# Fitting a minibinder to a thiamine-binding protein domain

A site that mixes aliphatic side chains, tyrosine rings and polar groups poses a problem of matching: a binder must cover the nonpolar surface without stranding polar atoms away from water. Here such a site lay across the helical, strand and loop regions of a thiamine-binding protein domain-containing protein from a viral metagenome.

Target sequence: MYSILLAVKRPNVVDHDNVEKYDKLCRILEGLSRQNKSIRLFSESTILLPLDSGLQALADVVNAIGRLPYTYAIVTKEIQWHEATNKV

Starting minibinder of 89 residues: SKAGMRLVVSSKEAQKALKEFFKDLVKVSKKQKIKARALFTKQKDPETGEDIAVLDIELEANKKGLKKGSKVVEYEDEENEIYYYSNEN

Predicted complex (target, then binder):
């Protein structure tokens, strides 16, 4: 089953209204990923939503994004995600 | 409240993935009885002439919709590649 990967760019700090909406979105995304372990939060505002985790989470994210611009990718379940940290 | 999104893709691989995403969305909406509307179309980009696929989605943003009865409507035009789904009152 397919998933959607959604990424929202942090707005310019001078756009005070958008910064407030963005901060609220980040809190909502954190809550969703904590509530459902199949939902992956890669950053404060980059979230992977499997459709089999339920359409309610997708609806909540889209509603929280509102008019904030975002990017997306339709990704297959076969994509494996690996964690890495580069040595400095 | 309603949550809407429009997904537009151009590459053949992305169009195939978007069509499969539509089918998966329909399957989940039916199984979980979640109110949704979705329209998949193929179009020509009026500015570039590029073949694109467009998926318009409208979802219910709160769980109150899950408790009401719903009616599934499906429409398919294979020739024009138009696919519509709704699960609403």

All structures and outcomes were computed, and none was measured. The starting binder met the target through its first and third strands, its first helix and a loop. Each mutant was made from, and compared with, the best design so far, called the template. Edited positions belong to the binder, and the residues they touched belong to the target.

## L to T at position 25

L25, in the first helix, rested against target L55. Scoring the edit to threonine suggested far poorer binding. No reliable pose emerged, possibly because the shorter side chain covered less of L55 and brought a hydroxyl into a nonpolar contact.

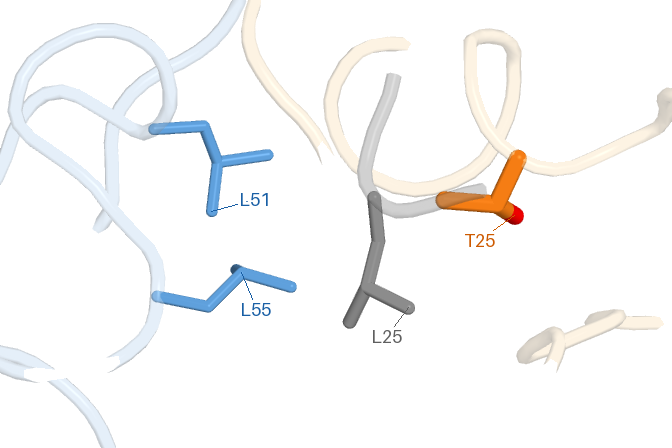
L to T at position 25 is overlaid on the earlier pose, with the old side chain gray, the new one orange and target L51 and L55 blue. Dashes in these pictures mark polar contacts in a single prediction; the discussion ignores those that don't recur across predictions.

## F to M at position 21

F21, in the same helix, touched target Y2, S3, I4, L51 and I74. According to the prediction, methionine made the binder much worse at holding the target. The mutant could not be placed confidently, suggesting that a flexible chain was no substitute for the broad ring.

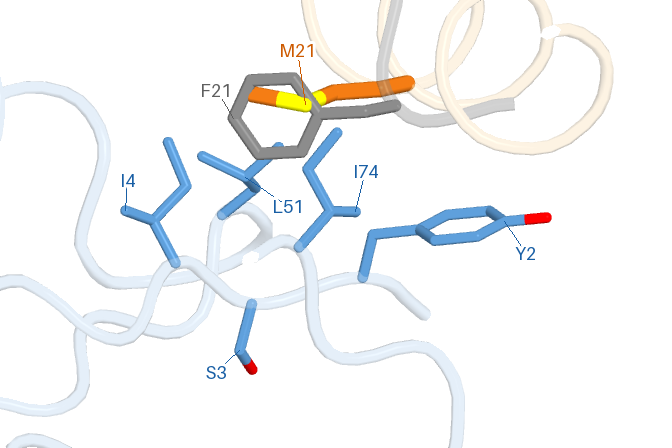
F to M at position 21 is shown with target Y2, S3, I4, L51 and I74.

## F to L at position 21

Leucine next replaced the ring that spanned those residues. This edit severely impaired predicted binding and again left the pose uncertain. Since both replacements were hydrophobic, phenylalanine's size and flat shape probably mattered as well as its nonpolar character.

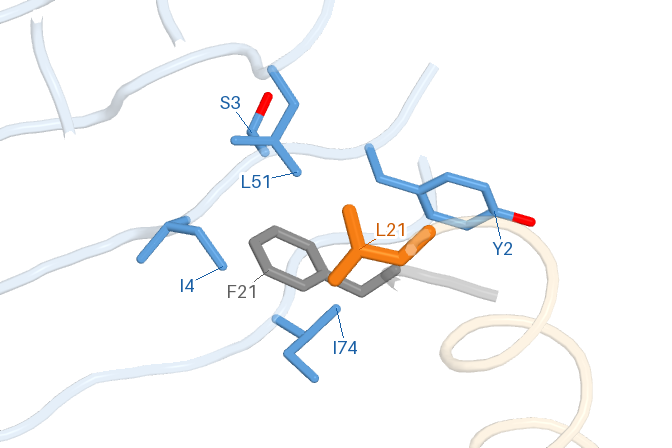
F to L at position 21 is shown with target Y2, S3, I4, L51 and I74.

## L to E at position 25

Glutamate replaced the leucine lying against target L55. This mutant was predicted to perform far worse than the template. It had no dependable pose, consistent with the cost of stripping water from a carboxylate beside a hydrocarbon surface.

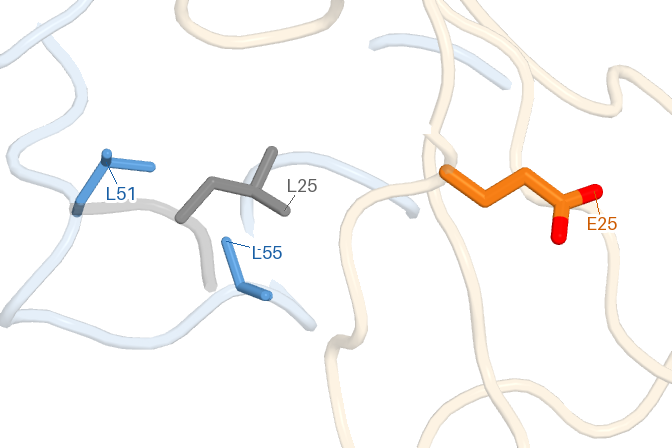
L to E at position 25 is overlaid on the earlier pose beside target L51 and L55.

## I to K at position 34

I34 reached target L55 from a loop. Scoring the edit to lysine suggested poorer binding. The binder adopted a different pose, in which K34 only grazed target Y2 and T76, so the original arrangement may have accommodated a charge poorly.

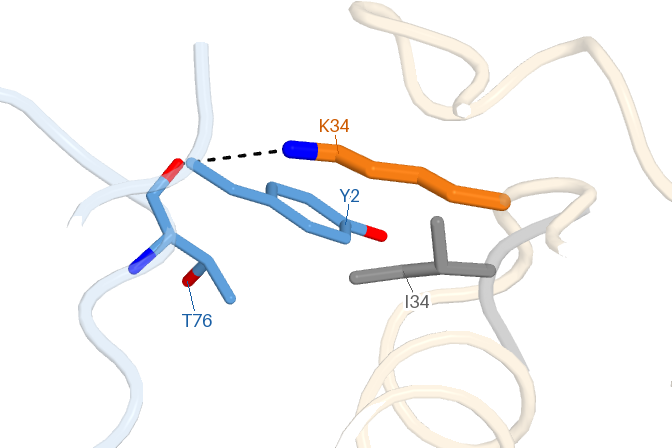
I to K at position 34 is shown near target Y2 and T76, with the old binder overlaid on the new pose.

## L to E at position 59

L59, in the third strand, lay against target L55, L58 and A59. According to the prediction, glutamate made the binder much worse at holding the target. No convincing pose was found, probably because these nonpolar helical residues offered nothing to compensate a buried charge.

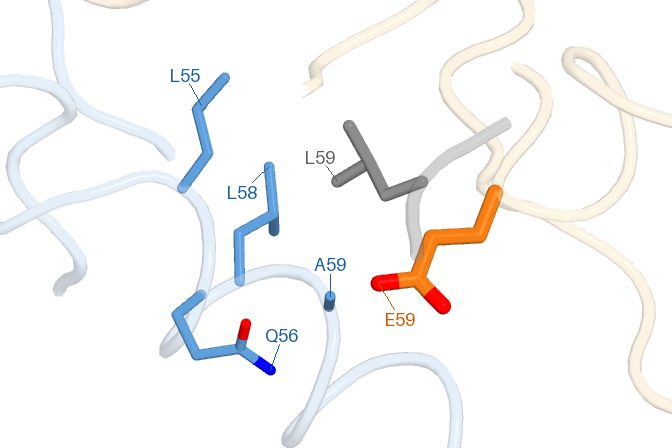
L to E at position 59 is overlaid on the earlier pose beside target L55, Q56, L58 and A59.

## V to T at position 28

V28, in the first helix, sat among target M1, L51 and L55. Threonine greatly impaired predicted binding and left the pose unresolved. It nearly matches valine in shape, so the likely cause was the polarity of a hydroxyl in place of a methyl group.

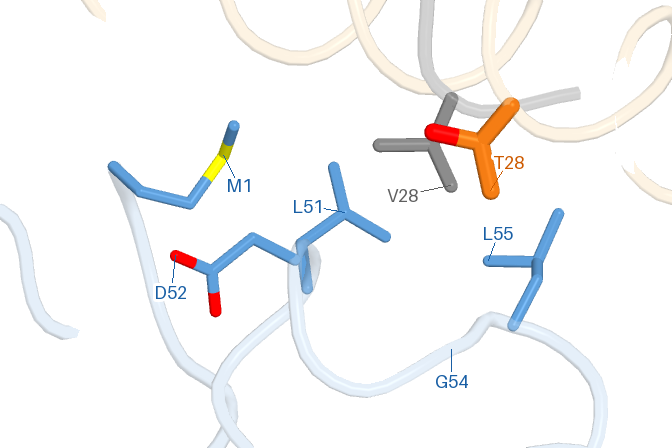
V to T at position 28 is shown with target M1, L51, D52, G54 and L55.

## I to L at position 34

The loop isoleucine touching target L55 became its isomer, leucine. Against the target, this mutant was predicted to perform about on par with the template. L34 still met L55, suggesting that either branching pattern could serve. The edit was not carried forward.

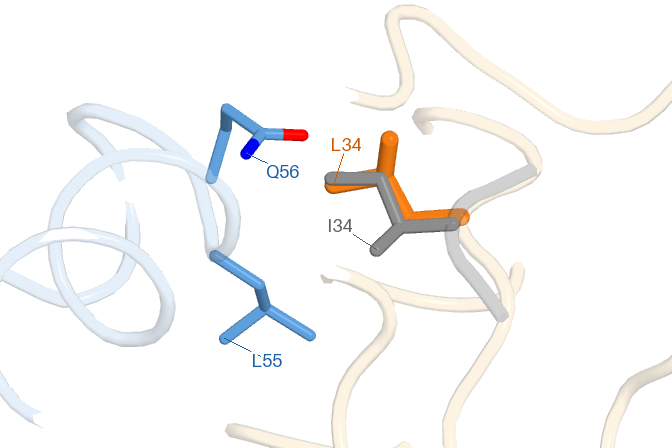
I to L at position 34 is shown with target L55 and Q56.

## V to L at position 28

Leucine replaced the valine among target M1, L51 and L55. Scoring this edit suggested poorer binding. L28 touched target L51 and D52, while binder D24 gained packing and a hydrogen bond with target Y2, and binder Q32 bonded to the backbone of target L51. However, binder L7, A17 and L18 lost their respective contacts with target I4, Y2 and I74. The extra bulk may have shifted the helix, tightening one region at another's expense.

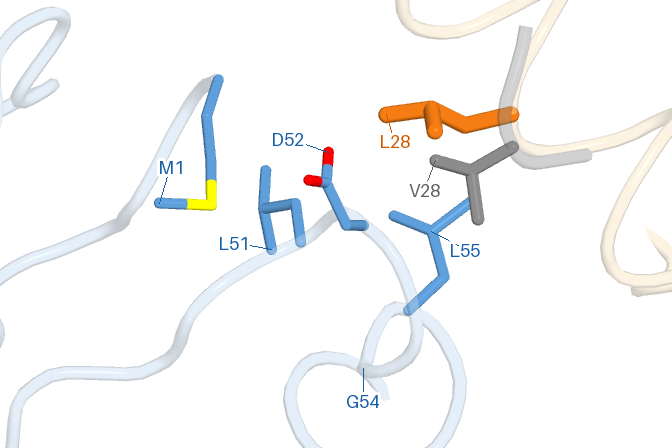
V to L at position 28 is shown with target M1, L51, D52, G54 and L55.

## L to K at position 25

The helical leucine facing target L55 became lysine. According to the prediction, the binder was far worse at holding the target, and its pose was uncertain. Neutral polar, acidic and basic replacements had all fared alike, pointing to a need for nonpolar surface here.

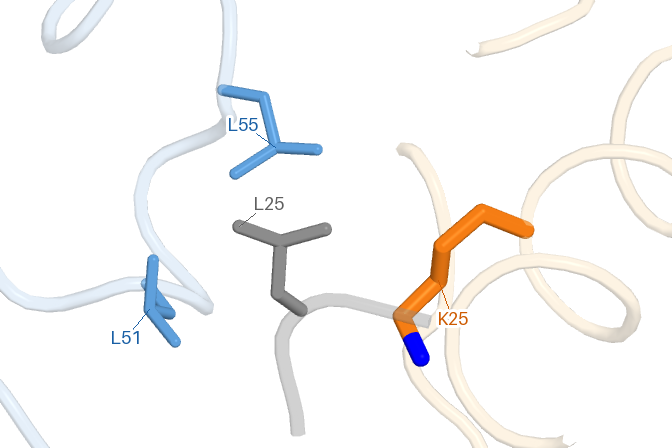
L to K at position 25 is overlaid on the earlier pose beside target L51 and L55.

## E to L at position 60

E60, in the third strand, only brushed target Q56 and A59. The edit to leucine impaired predicted binding. L60 kept just a glancing contact with Q56, so the added hydrophobic surface found little to cover. These faint contacts did not explain the loss.

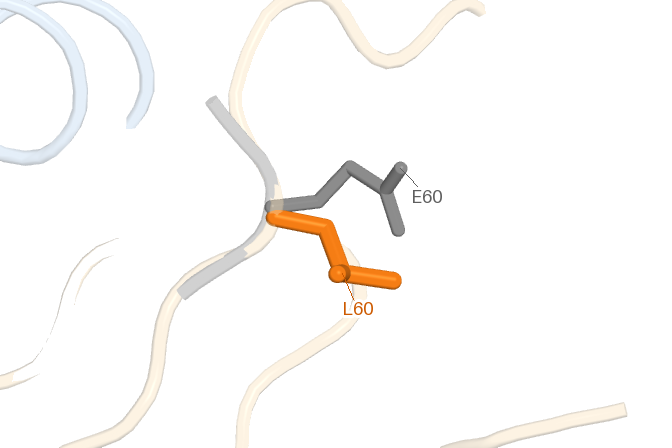
E to L at position 60 is shown with no target residue close enough to draw.

## L to V at position 66

L66 lay in a loop and made no persistent contact with the target. The valine mutant was predicted to perform far better than the template and took its place. V66 made no lasting contact either, but binder S1 gained a hydrogen bond to target N63. The effect was presumably indirect, perhaps arising from how the smaller, beta-branched residue shaped the loop.

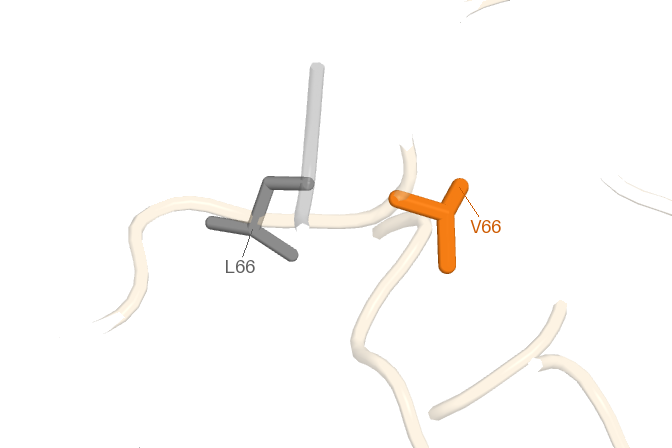
L to V at position 66 is shown with no target residue close enough to draw.

## L to M at position 7

L7, in the first strand, touched target I4 and Y72. Scoring the edit to methionine suggested better binding, and it joined V66 in the template. M7 retained Y72, while binder M5 took over the contact with I4. An unbranched, flexible side chain may have let these strand neighbours share the surface more comfortably.

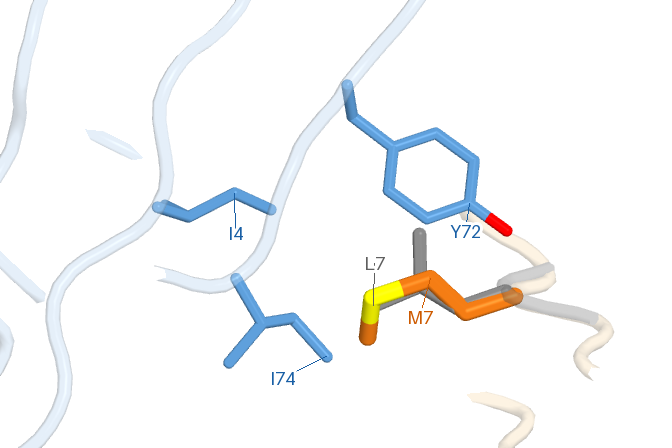
L to M at position 7 is shown with target I4, Y72 and I74.

## V to L at position 66

With M7 in place, V66, which had no lasting target contact, was returned to leucine. According to the prediction, this made the binder worse at holding the target. L66 again had no steady partner, and binder A61 lost its contact with target A59, supporting an indirect role for the loop. Valine was retained.

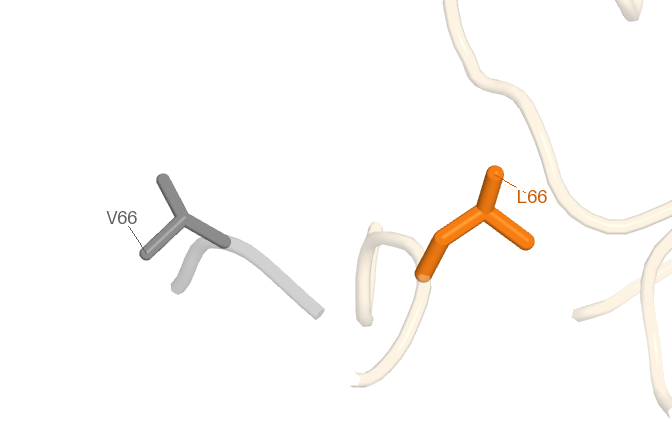
V to L at position 66 is shown with the old binder overlaid on the new pose and no target residue near enough to draw.

## S to Y at position 29

S29, in the first helix, lightly touched target L55. The edit to tyrosine sharply impaired predicted binding. No trustworthy pose remained, possibly because the ring needed more room than existed between the helix and the target.

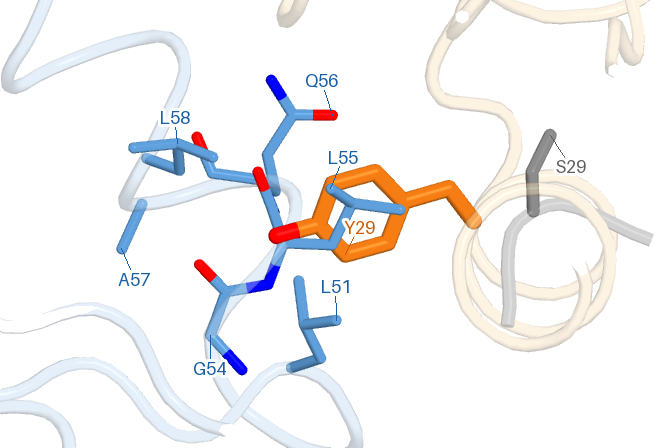
S to Y at position 29 is overlaid on the earlier pose beside target L51 and G54 through L58.

## M to D at position 5

M5, in the first strand, bridged target I4, V62 and Y70. The aspartate mutant was predicted to perform far worse than the template. Its pose changed, leaving D5 in marginal contact with target L51, D52 and L55. A short, charged side chain probably could neither fill the original site nor tolerate burial there.

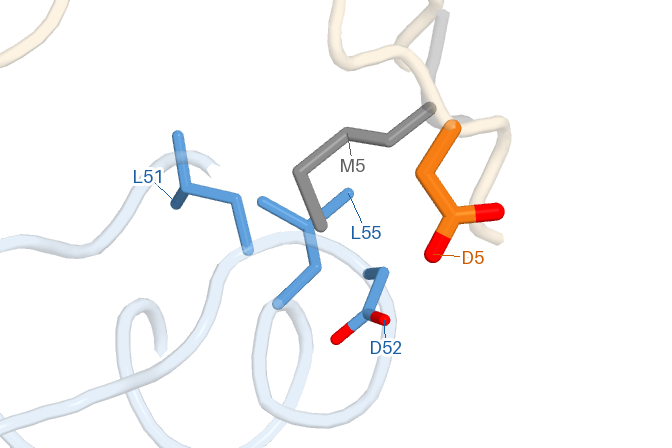
M to D at position 5 is shown near target L51, D52 and L55, with the old binder overlaid on the new pose.

## I to M at position 34

Methionine replaced the loop isoleucine resting on target L55. Scoring this edit suggested far poorer binding. M34 reached both L55 and Q56, but binder S1 lost its hydrogen bond to target N63 and binder V28 lost contact with target D52. The longer chain may have disturbed the seating of the whole binder.

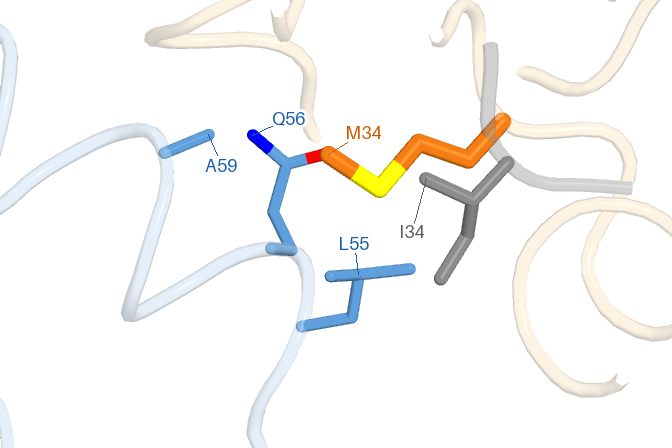
I to M at position 34 is shown with target L55, Q56 and A59.

## E to D at position 60

In this template, E60 made a backbone hydrogen bond to target Q56. According to the prediction, aspartate made the binder much worse at holding the target. That bond survived, but the one between binder S1 and target N63 disappeared. Taken with the leucine mutant, this suggested that both length and polarity mattered, although the local contacts did not reveal why.

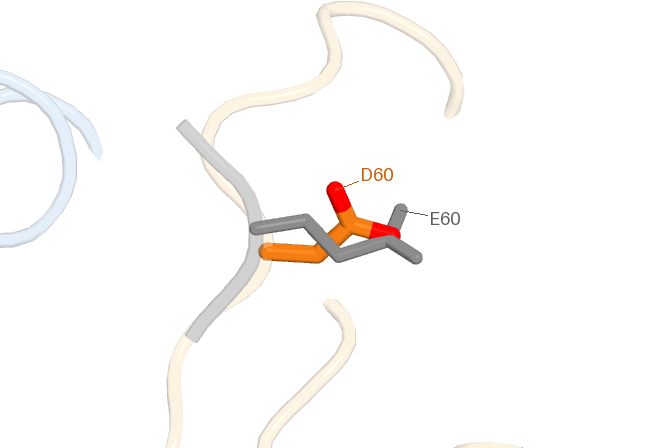
E to D at position 60 is shown with no target residue close enough to draw.

## The final design

The best design carried two edits, L to M at position 7 and L to V at position 66. It was predicted to bind far better than the starting design, and its interface was modelled with confidence.

Final sequence: SKAGMRMVVSSKEAQKALKEFFKDLVKVSKKQKIKARALFTKQKDPETGEDIAVLDIELEANKKGVKKGSKVVEYEDEENEIYYYSNEN

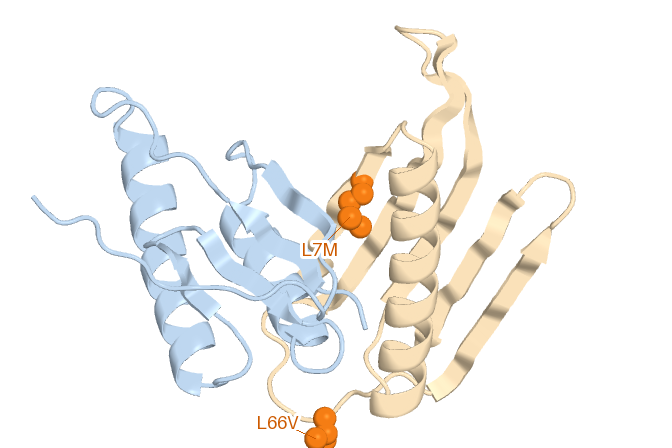
The final complex is shown with the target pale blue, the binder pale orange and the side chains that differ from the start as orange spheres.

## What the target wanted from a binder

The predictions favored a closely fitted hydrophobic core. On the binder's helix, this meant an aromatic F21 against target I4, L51 and I74, a nonpolar L25 against target L55, and a small, nonpolar V28 beside target M1 and L51. Target L55 was further covered by binder L59 and by isoleucine or leucine at position 34. On the first strand, the favored pair was M5, against target I4, V62 and Y70, and M7, against target Y72.

Hydrogen bonds accompanied this core in the model, linking binder S1, V8, D24, Q32, E60 and N62 to target N63, Y72, Y2, D52, Q56 and D60, respectively, mostly with backbone involvement. The predictions also favored glutamate at binder position 60 and valine at 66, although neither side chain packed firmly on the target.

They disfavored the charges tried at binder positions 5, 25, 34 and 59, threonine at 25 or 28, loss of the ring at 21, and longer or bulkier side chains at 28, 29 and 34. An added local contact did not ensure better predicted binding when contacts elsewhere were lost with it.